# A nanobody on the helical face of PrtN

The surface covered by this nanobody lies mostly on the helices of PrtN, the pyocin activator protein of Pseudomonadota. Aliphatic and aromatic side chains share it with lysine, arginine and glutamate, and loops border it. All structures and outcomes described here were computed, and none was measured.

The target: MECTTLKTVFLLMAQYDARAVIPIEWVARDFFSHLTADNLVRKISAGAIALPLVRMEDSVRSAKGISLLDLAAYIDRRVEAARKECRQLTGQGGR

The starting nanobody, a VHH of 118 residues: QVQLVQSGGGLVQAGGSLRLSCAASVRLSNIILIGWYRQAPGKQRELVADIYLQIYITYADSGKGRFTISRDNAKNTVYLQMNRLKPEDTAVYYCHAIPFSPELPSAWGQGTQVTVSS

Co-folded model of the target and the binder:
């Protein structure tokens, strides 16, 4: 099985100049463009999107973000789920 | 649900070229992985080329050096340029996409026939 987590991390680092935490506004703009940043925060807080929110500071009013590593893991989970659906069409055993 | 509408394809003589198009119903930035598979009669569907996170391109050996995948974000469209076609490239070509949103399952295009005569 190919290690896709490392590849995804490197690609995201290239996109985001190796920031450890990506502002939620950028995540919405770049990957959830059908949602406002506020709607994305609400869906994450409600558990509908499995991405941990990170506060940029120690106050409830602070800006929010997503860890680059957690975003990479989310992407890898989406790809693995889709590959399970494709397995019958390609004839490949679980990957 | 993401819809992928394919165009292009058809009959071409060996050595010729074709360009396949795949228009997505969502922005390409909202797609993790998009690309092309093909399936010849009696064979399993195989990867031809794909683009991961809009940056990382992979080509299968069968078309490497002859096929080029590209994208036009303004049109939400991905292309497969196929040059120096061989009879072995005869297949139904399918576009496939994996979106970011968990509410959207992966999607396949309707398929387009490419026939390369000798």
């Amino acid at each position: 099985m190919e290690c896709t987590t490392l590849k995804t991390v490197f690609l995201l680092m290239a996109q985001y100049d190796a920031r450890a935490v990506i502002p939620i506004e950028w995540v919405a703009r770049d990957f959830f463009s059908h949602l406002t940043a506020d709607n994305l925060v609400r869906k994450i807080s409600a558990g509908a999107i499995a991405l941990p929110l990170v506060r940029m500071e120690d106050s409830v009013r602070s800006a929010k973000g997503i860890s680059l590593l957690d975003l990479a893991a989310y992407i890898d989970r989406r790809v693995e789920a889709a590959r399970k659906e494709c397995r019958q069409l390609t004839g490949q055993g679980g990957r | 649900q993401v819809q992928l509408v394919q165009s292009g394809g058809g009959l071409v003589q060996a050595g010729g070229s074709l360009r396949l198009s795949c228009a997505a119903s969502v922005r390409l930035s909202n797609i993790i992985l998009i690309g092309w598979y093909r399936q010849a009669p009696g064979k399993q569907r195989e990867l031809v080329a794909d683009i991961y996170l809009q940056i990382y391109i992979t080509y299968a050996d069968s078309g490497k050096g002859r096929f080029t995948i590209s994208r036009d974000n303004a049109k939400n469209t991905v292309y497969l340029q196929m040059n120096r076609l061989k009879p072995e490239d005869t297949a139904v070509y399918y576009c496939h996409a994996i979106p970011f949103s968990p509410e959207l399952p992966s999607a396949w295009g309707q398929g387009t026939q490419v026939t390369v005569s000798s």

Residues are numbered sequentially along each chain, not by an antibody convention. At the outset, the binder's CDR2 lay against target K7, T8, L11 and I75, and CDR1 reached S33, I75 and R78. CDR3 ran from target F31, K43 and I49 along the helix bearing Y74 to E85. Each design was made from, and compared with, the best one so far, called the parent.

## 1. P102E

The CDR3 substitution P102E was strongly favored by the calculation, and this design became the parent. Proline had rested against target I49 alone. Glutamate kept that contact, extended to Y74 and R78, and hydrogen-bonded to the backbone of A50. Its own backbone also bonded to Y74, helped perhaps by an amide hydrogen that proline lacks. These gains evidently outweighed some lost CDR2 packing against target T8 and L11.

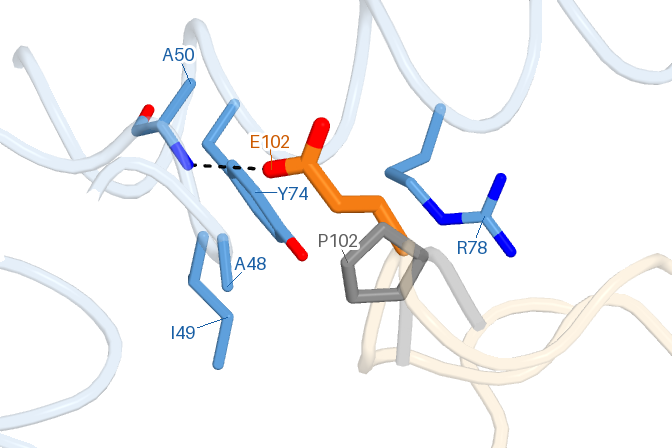
P102E near target I49, A50, Y74 and R78, with the old side chain in gray, the new one in orange and target residues in blue. Dashes in these pictures mark polar contacts in a single prediction; some don't hold up in repeat predictions, and the text doesn't count them.

## 2. E102A

The calculation disfavored E102A, and glutamate stayed. Alanine preserved the backbone bond to target Y74 but lost the bond to A50 and the packing on I49, Y74 and R78. The value of glutamate therefore seemed to lie partly in its side chain, beyond the mere removal of proline.

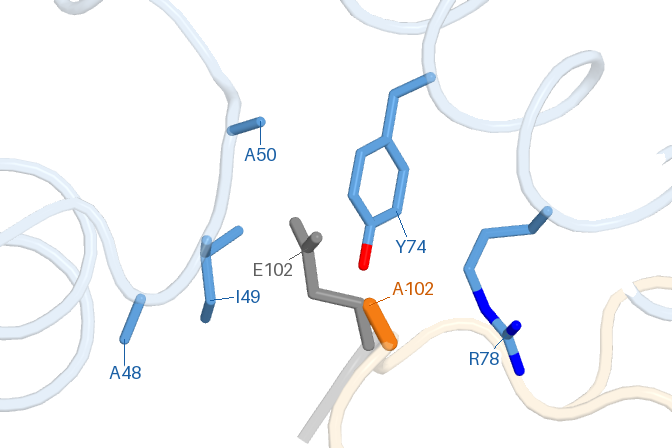
E102A with target I49, A50, Y74 and R78.

## 3. F100W

F100W, also in CDR3, was strongly disfavored and was discarded. Phenylalanine had sat among target F31, F32, L71, Y74 and I75, with its backbone bonded to Y74. The tryptophan design had no reliably modelled placement. A larger indole may not have fitted this hydrophobic pocket.

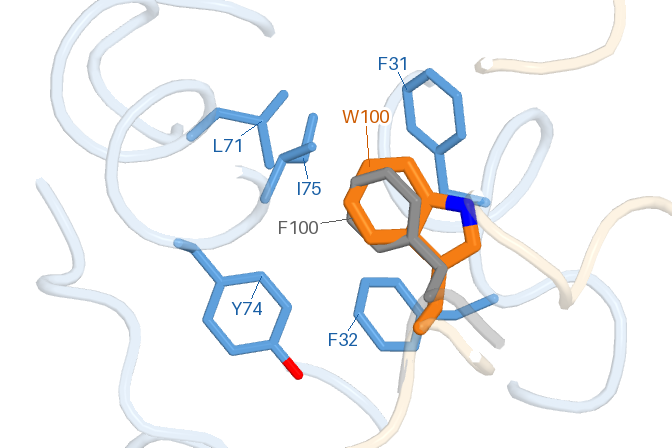
F100W among target F31, F32, L71, Y74 and I75.

## 4. N30G

Replacing CDR1 N30 with glycine was heavily disfavored, so the parent stood. Asparagine had lain against target F31 and hydrogen-bonded to both the side chain and backbone of S33. Glycine only grazed this region. Losing an amide that can both donate and accept hydrogen bonds probably freed CDR1 from the target loop.

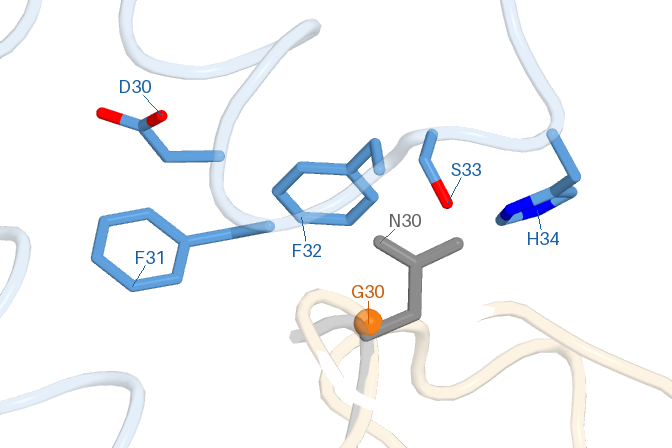
N30G beside target D30, F31 and S33.

## 5. R27L and S101N

Together, R27L in CDR1 and S101N in CDR3 were favored, and both were carried forward. Binder residue 27 scarcely reached target S33 as either arginine or leucine, while residue 101 leaned on target F32 as either serine or asparagine. The contacts did not explain the gain, and neither substitution could be credited alone.

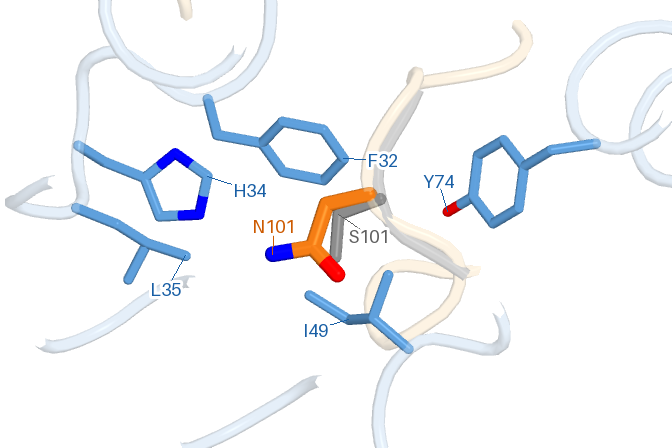
S101N near target F32, H34 and L35.

## 6. I98S

I98S was disfavored by a wide margin and was not kept. This CDR3 isoleucine had spanned target R78, V79 and A82, whereas serine merely brushed A82. The interface also rearranged: binder Y52 left K7 and L11 for V79, and binder D50 formed a salt bridge with R83. A small polar residue apparently could not hold the nanobody in place on this nonpolar stretch of helix.

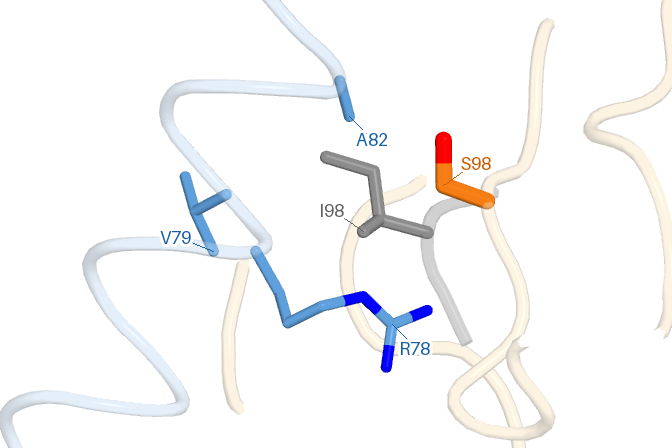
I98S against target R78, V79 and A82.

## 7. Y56A

The calculation was essentially indifferent to Y56A in CDR2, and the parent retained tyrosine. The ring had packed against target K7, while alanine made only glancing contact with K7 and L11. That packing thus appeared to contribute little.

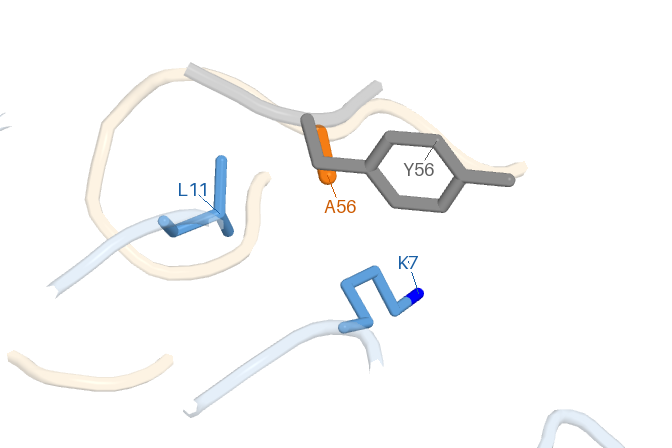
Y56A beside target K7 and L11.

## 8. Y52S and L104W

The pairing of Y52S in CDR2 with L104W in CDR3 was strongly disfavored, and both were dropped. Tyrosine had covered target K7, L11 and I75 and hydrogen-bonded to T8, while the L104 backbone had bonded to R78. The new complex could not be modelled with confidence. Either the lost ring or the added bulk could have been responsible.

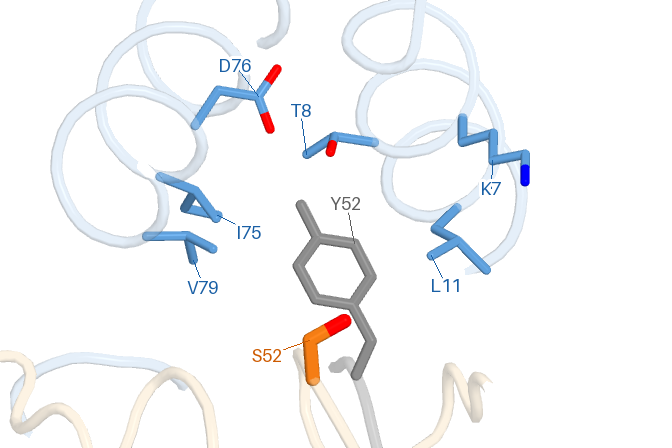
Y52S with target K7, T8, L11 and I75.

## 9. Y56D and E102D

Y56D combined with E102D was disfavored, leaving the parent unchanged. Binder D56 kept the packing on target K7 and added a salt bridge to it. D102 still contacted Y74 and R78 but lost I49 and the bond to the A50 backbone. Aspartate carries the charge of glutamate on a chain one methylene shorter, so inadequate reach was a plausible cause, although the substitutions were not separated.

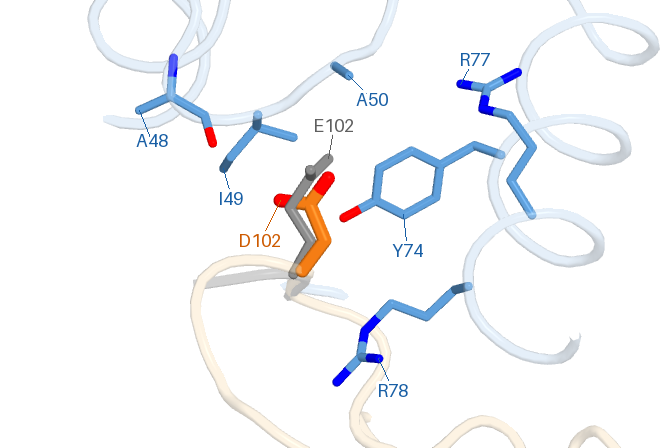
E102D near target I49, A50, Y74 and R78.

## 10. Y52R

The calculation weighed heavily against Y52R, which was set aside. The parent's ring had packed on target K7, L11 and I75, but with arginine no dependable binding geometry emerged. A flexible cation was probably a poor match for hydrophobic surface beside a lysine.

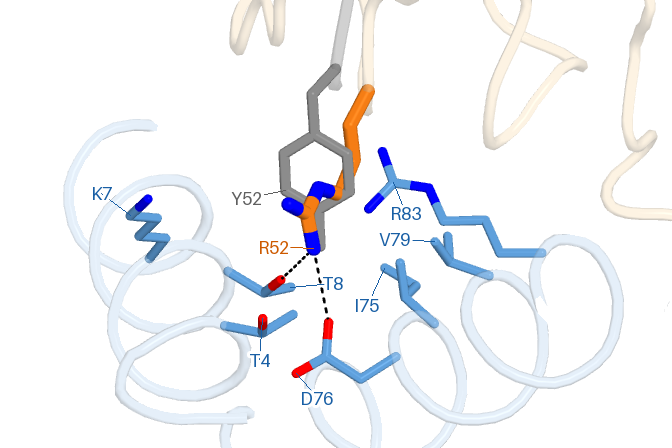
Y52R with target K7, T8, I75 and D76.

## 11. F100W

Tried again in the parent that now carried L27 and N101, F100W was once more strongly disfavored and rejected. Phenylalanine had nestled against target F31, F32 and I75, and tryptophan again left the placement uncertain. The repeat suggested a size limit that the neighboring asparagine had not relieved.

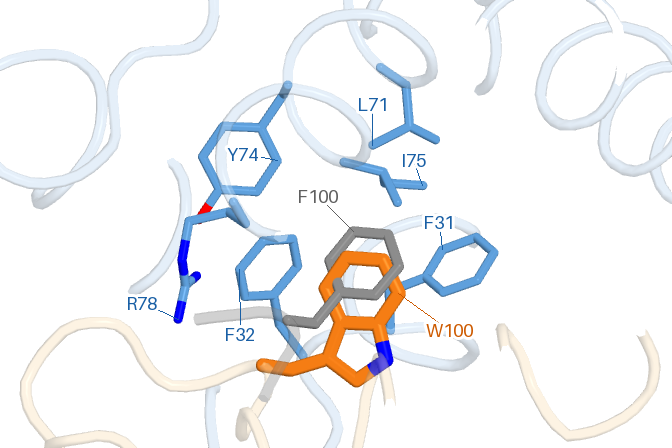
F100W beside target F31, F32, Y74 and I75.

## 12. L53Q and P99E

L53Q in CDR2 and P99E in CDR3 were together sharply disfavored, and neither was retained. Leucine had contacted target L11, and the proline backbone had bonded to R78. No trustworthy arrangement was found for this design. It made a hydrophobic contact polar and removed a constraint on CDR3, and either might have done the damage.

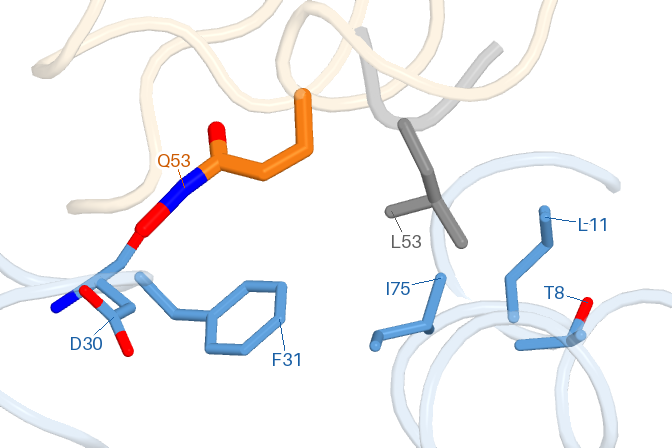
L53Q near target T8, L11, F31 and I75.

## 13. Y56N and E102D

The design with Y56N and E102D was strongly disfavored, and the parent remained. Binder N56 hardly met target K7 or L11. D102 packed and hydrogen-bonded at Y74 but lost I49, A50 and R78. Since alanine had been tolerated at position 56, suspicion fell on the shortened acid. The milder setback in design 9 may have reflected partial compensation by its salt bridge to K7.

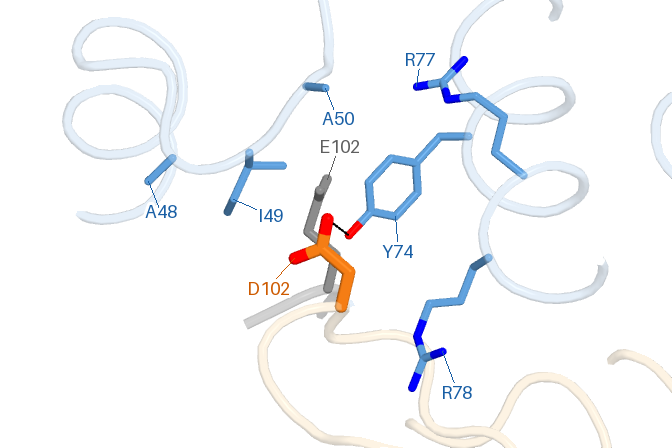
E102D with target I49, A50, Y74 and R78.

## 14. Y52I

Y52I was disfavored by a large margin and went no further. Isoleucine abandoned the tyrosine's site at target K7, T8, L11 and I75 and settled on V79. Binder L53 and Y56 lost their hold on L11 and K7, while binder L33 and Y37 gained contacts farther along the target helix, at A82, C86 and T90. Hydrophobicity alone seemed insufficient to keep CDR2 seated.

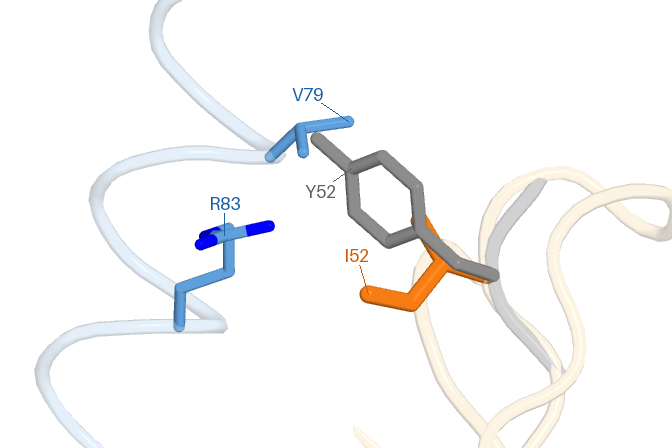
Y52I near target V79 and R83, with the old binder laid onto the new pose.

## 15. Y52F

The calculation favored Y52F, and this design became the parent. Phenylalanine preserved the packing on target K7, L11 and I75, and exchanged the hydrogen bond to T8 for packing against it. Framework W108 also gained contact with target L89. The ring appeared to be what mattered, and the hydroxyl may have cost more to desolvate than its bond returned.

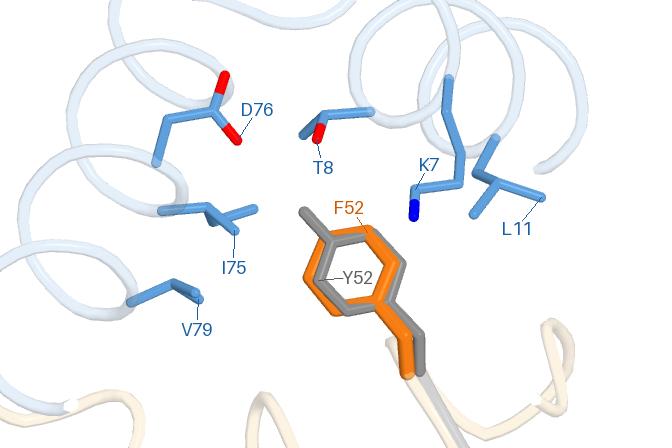
Y52F against target K7, T8, L11 and I75.

## 16. F52L and I98Y

F52L together with I98Y was strongly disfavored, so neither was adopted. Leucine lost the ring's packing and only skimmed target T4, T8, I75 and V79. Binder Y98 contacted R78 and A82 but no longer V79, and CDR1 lost contacts with target F31, I75 and the S33 backbone. The result was consistent with a need for a ring at position 52, though added bulk at 98 could also have contributed.

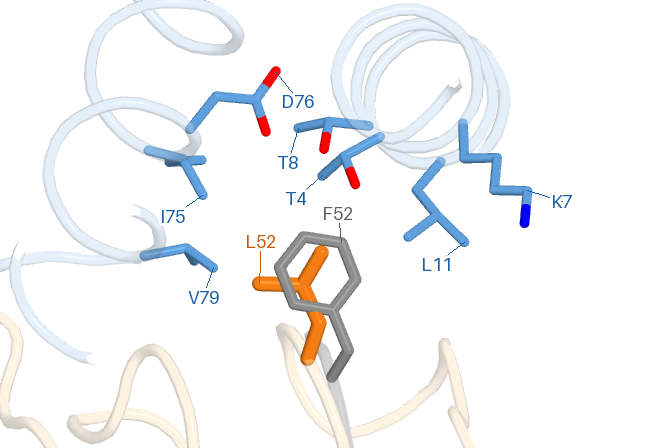
F52L with target T4, K7, T8, L11 and I75.

## 17. I98L and E102P

The calculation strongly disfavored I98L with E102P, and the parent was kept. Leucine touched the same target residues as isoleucine: R78, V79 and A82. Proline retained only I49, giving up the contacts with A50, Y74 and R78. Binder L104 also lost its backbone bond to R78, although F100 gained one. Given design 1, the return to proline was the likelier cause, but leucine was never tested alone.

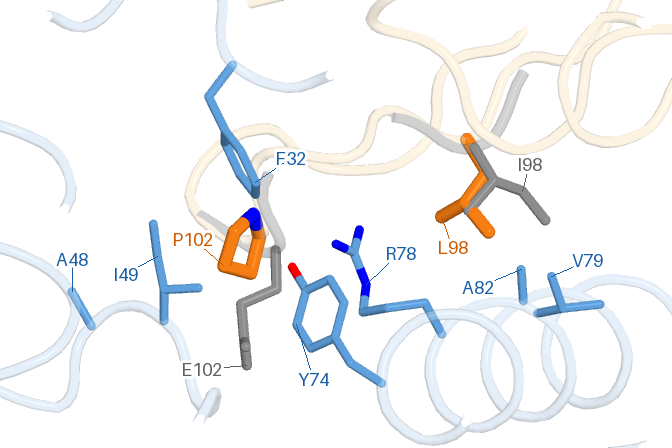
E102P and I98L with target I49, Y74, R78, V79 and A82.

## What the target wants from a binder

The best overall was design 15, which carried R27L, Y52F, S101N and P102E. It was strongly favored over the start, and its interface was predicted with confidence.

Its sequence: QVQLVQSGGGLVQAGGSLRLSCAASVLLSNIILIGWYRQAPGKQRELVADIFLQIYITYADSGKGRFTISRDNAKNTVYLQMNRLKPEDTAVYYCHAIPFNEELPSAWGQGTQVTVSS

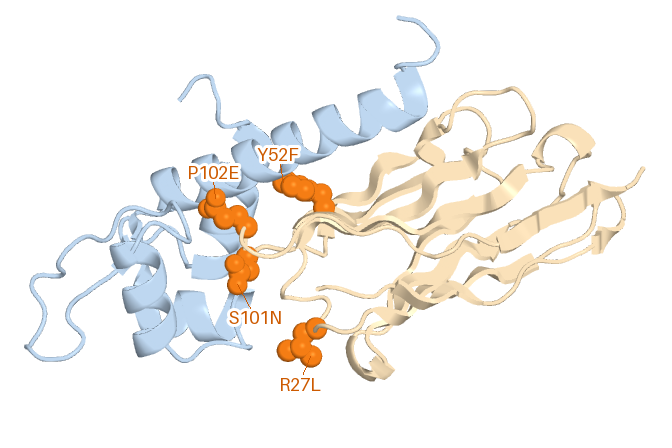
The final complex, with the target in pale blue, the binder in pale orange and side chains that differ from the start as orange spheres.

The predictions favored hydrophobic side chains of closely matched shape at the core of the interface. Binder position 52 did best with phenylalanine over target K7, T8, L11 and I75, with tyrosine next. Position 100 suited phenylalanine against target F31, F32 and I75, and position 98 suited isoleucine across R78, V79 and A82.

Around this core, the calculation favored polar side chains able to reach the target's loops: asparagine at binder position 30 for S33, and glutamate at 102 for the A50 backbone. L27 and N101 were supported only as a pair, while position 56 tolerated alanine. The final model also held a salt bridge from binder E103 to target K43 and packed W108 on C86 and L89, though neither position was varied.

The predictions argued against tryptophan at binder position 100, arginine or isoleucine at 52, serine at 98, glycine at 30, and alanine, proline or probably aspartate at 102. A new salt bridge did not rescue designs that had given up close packing elsewhere.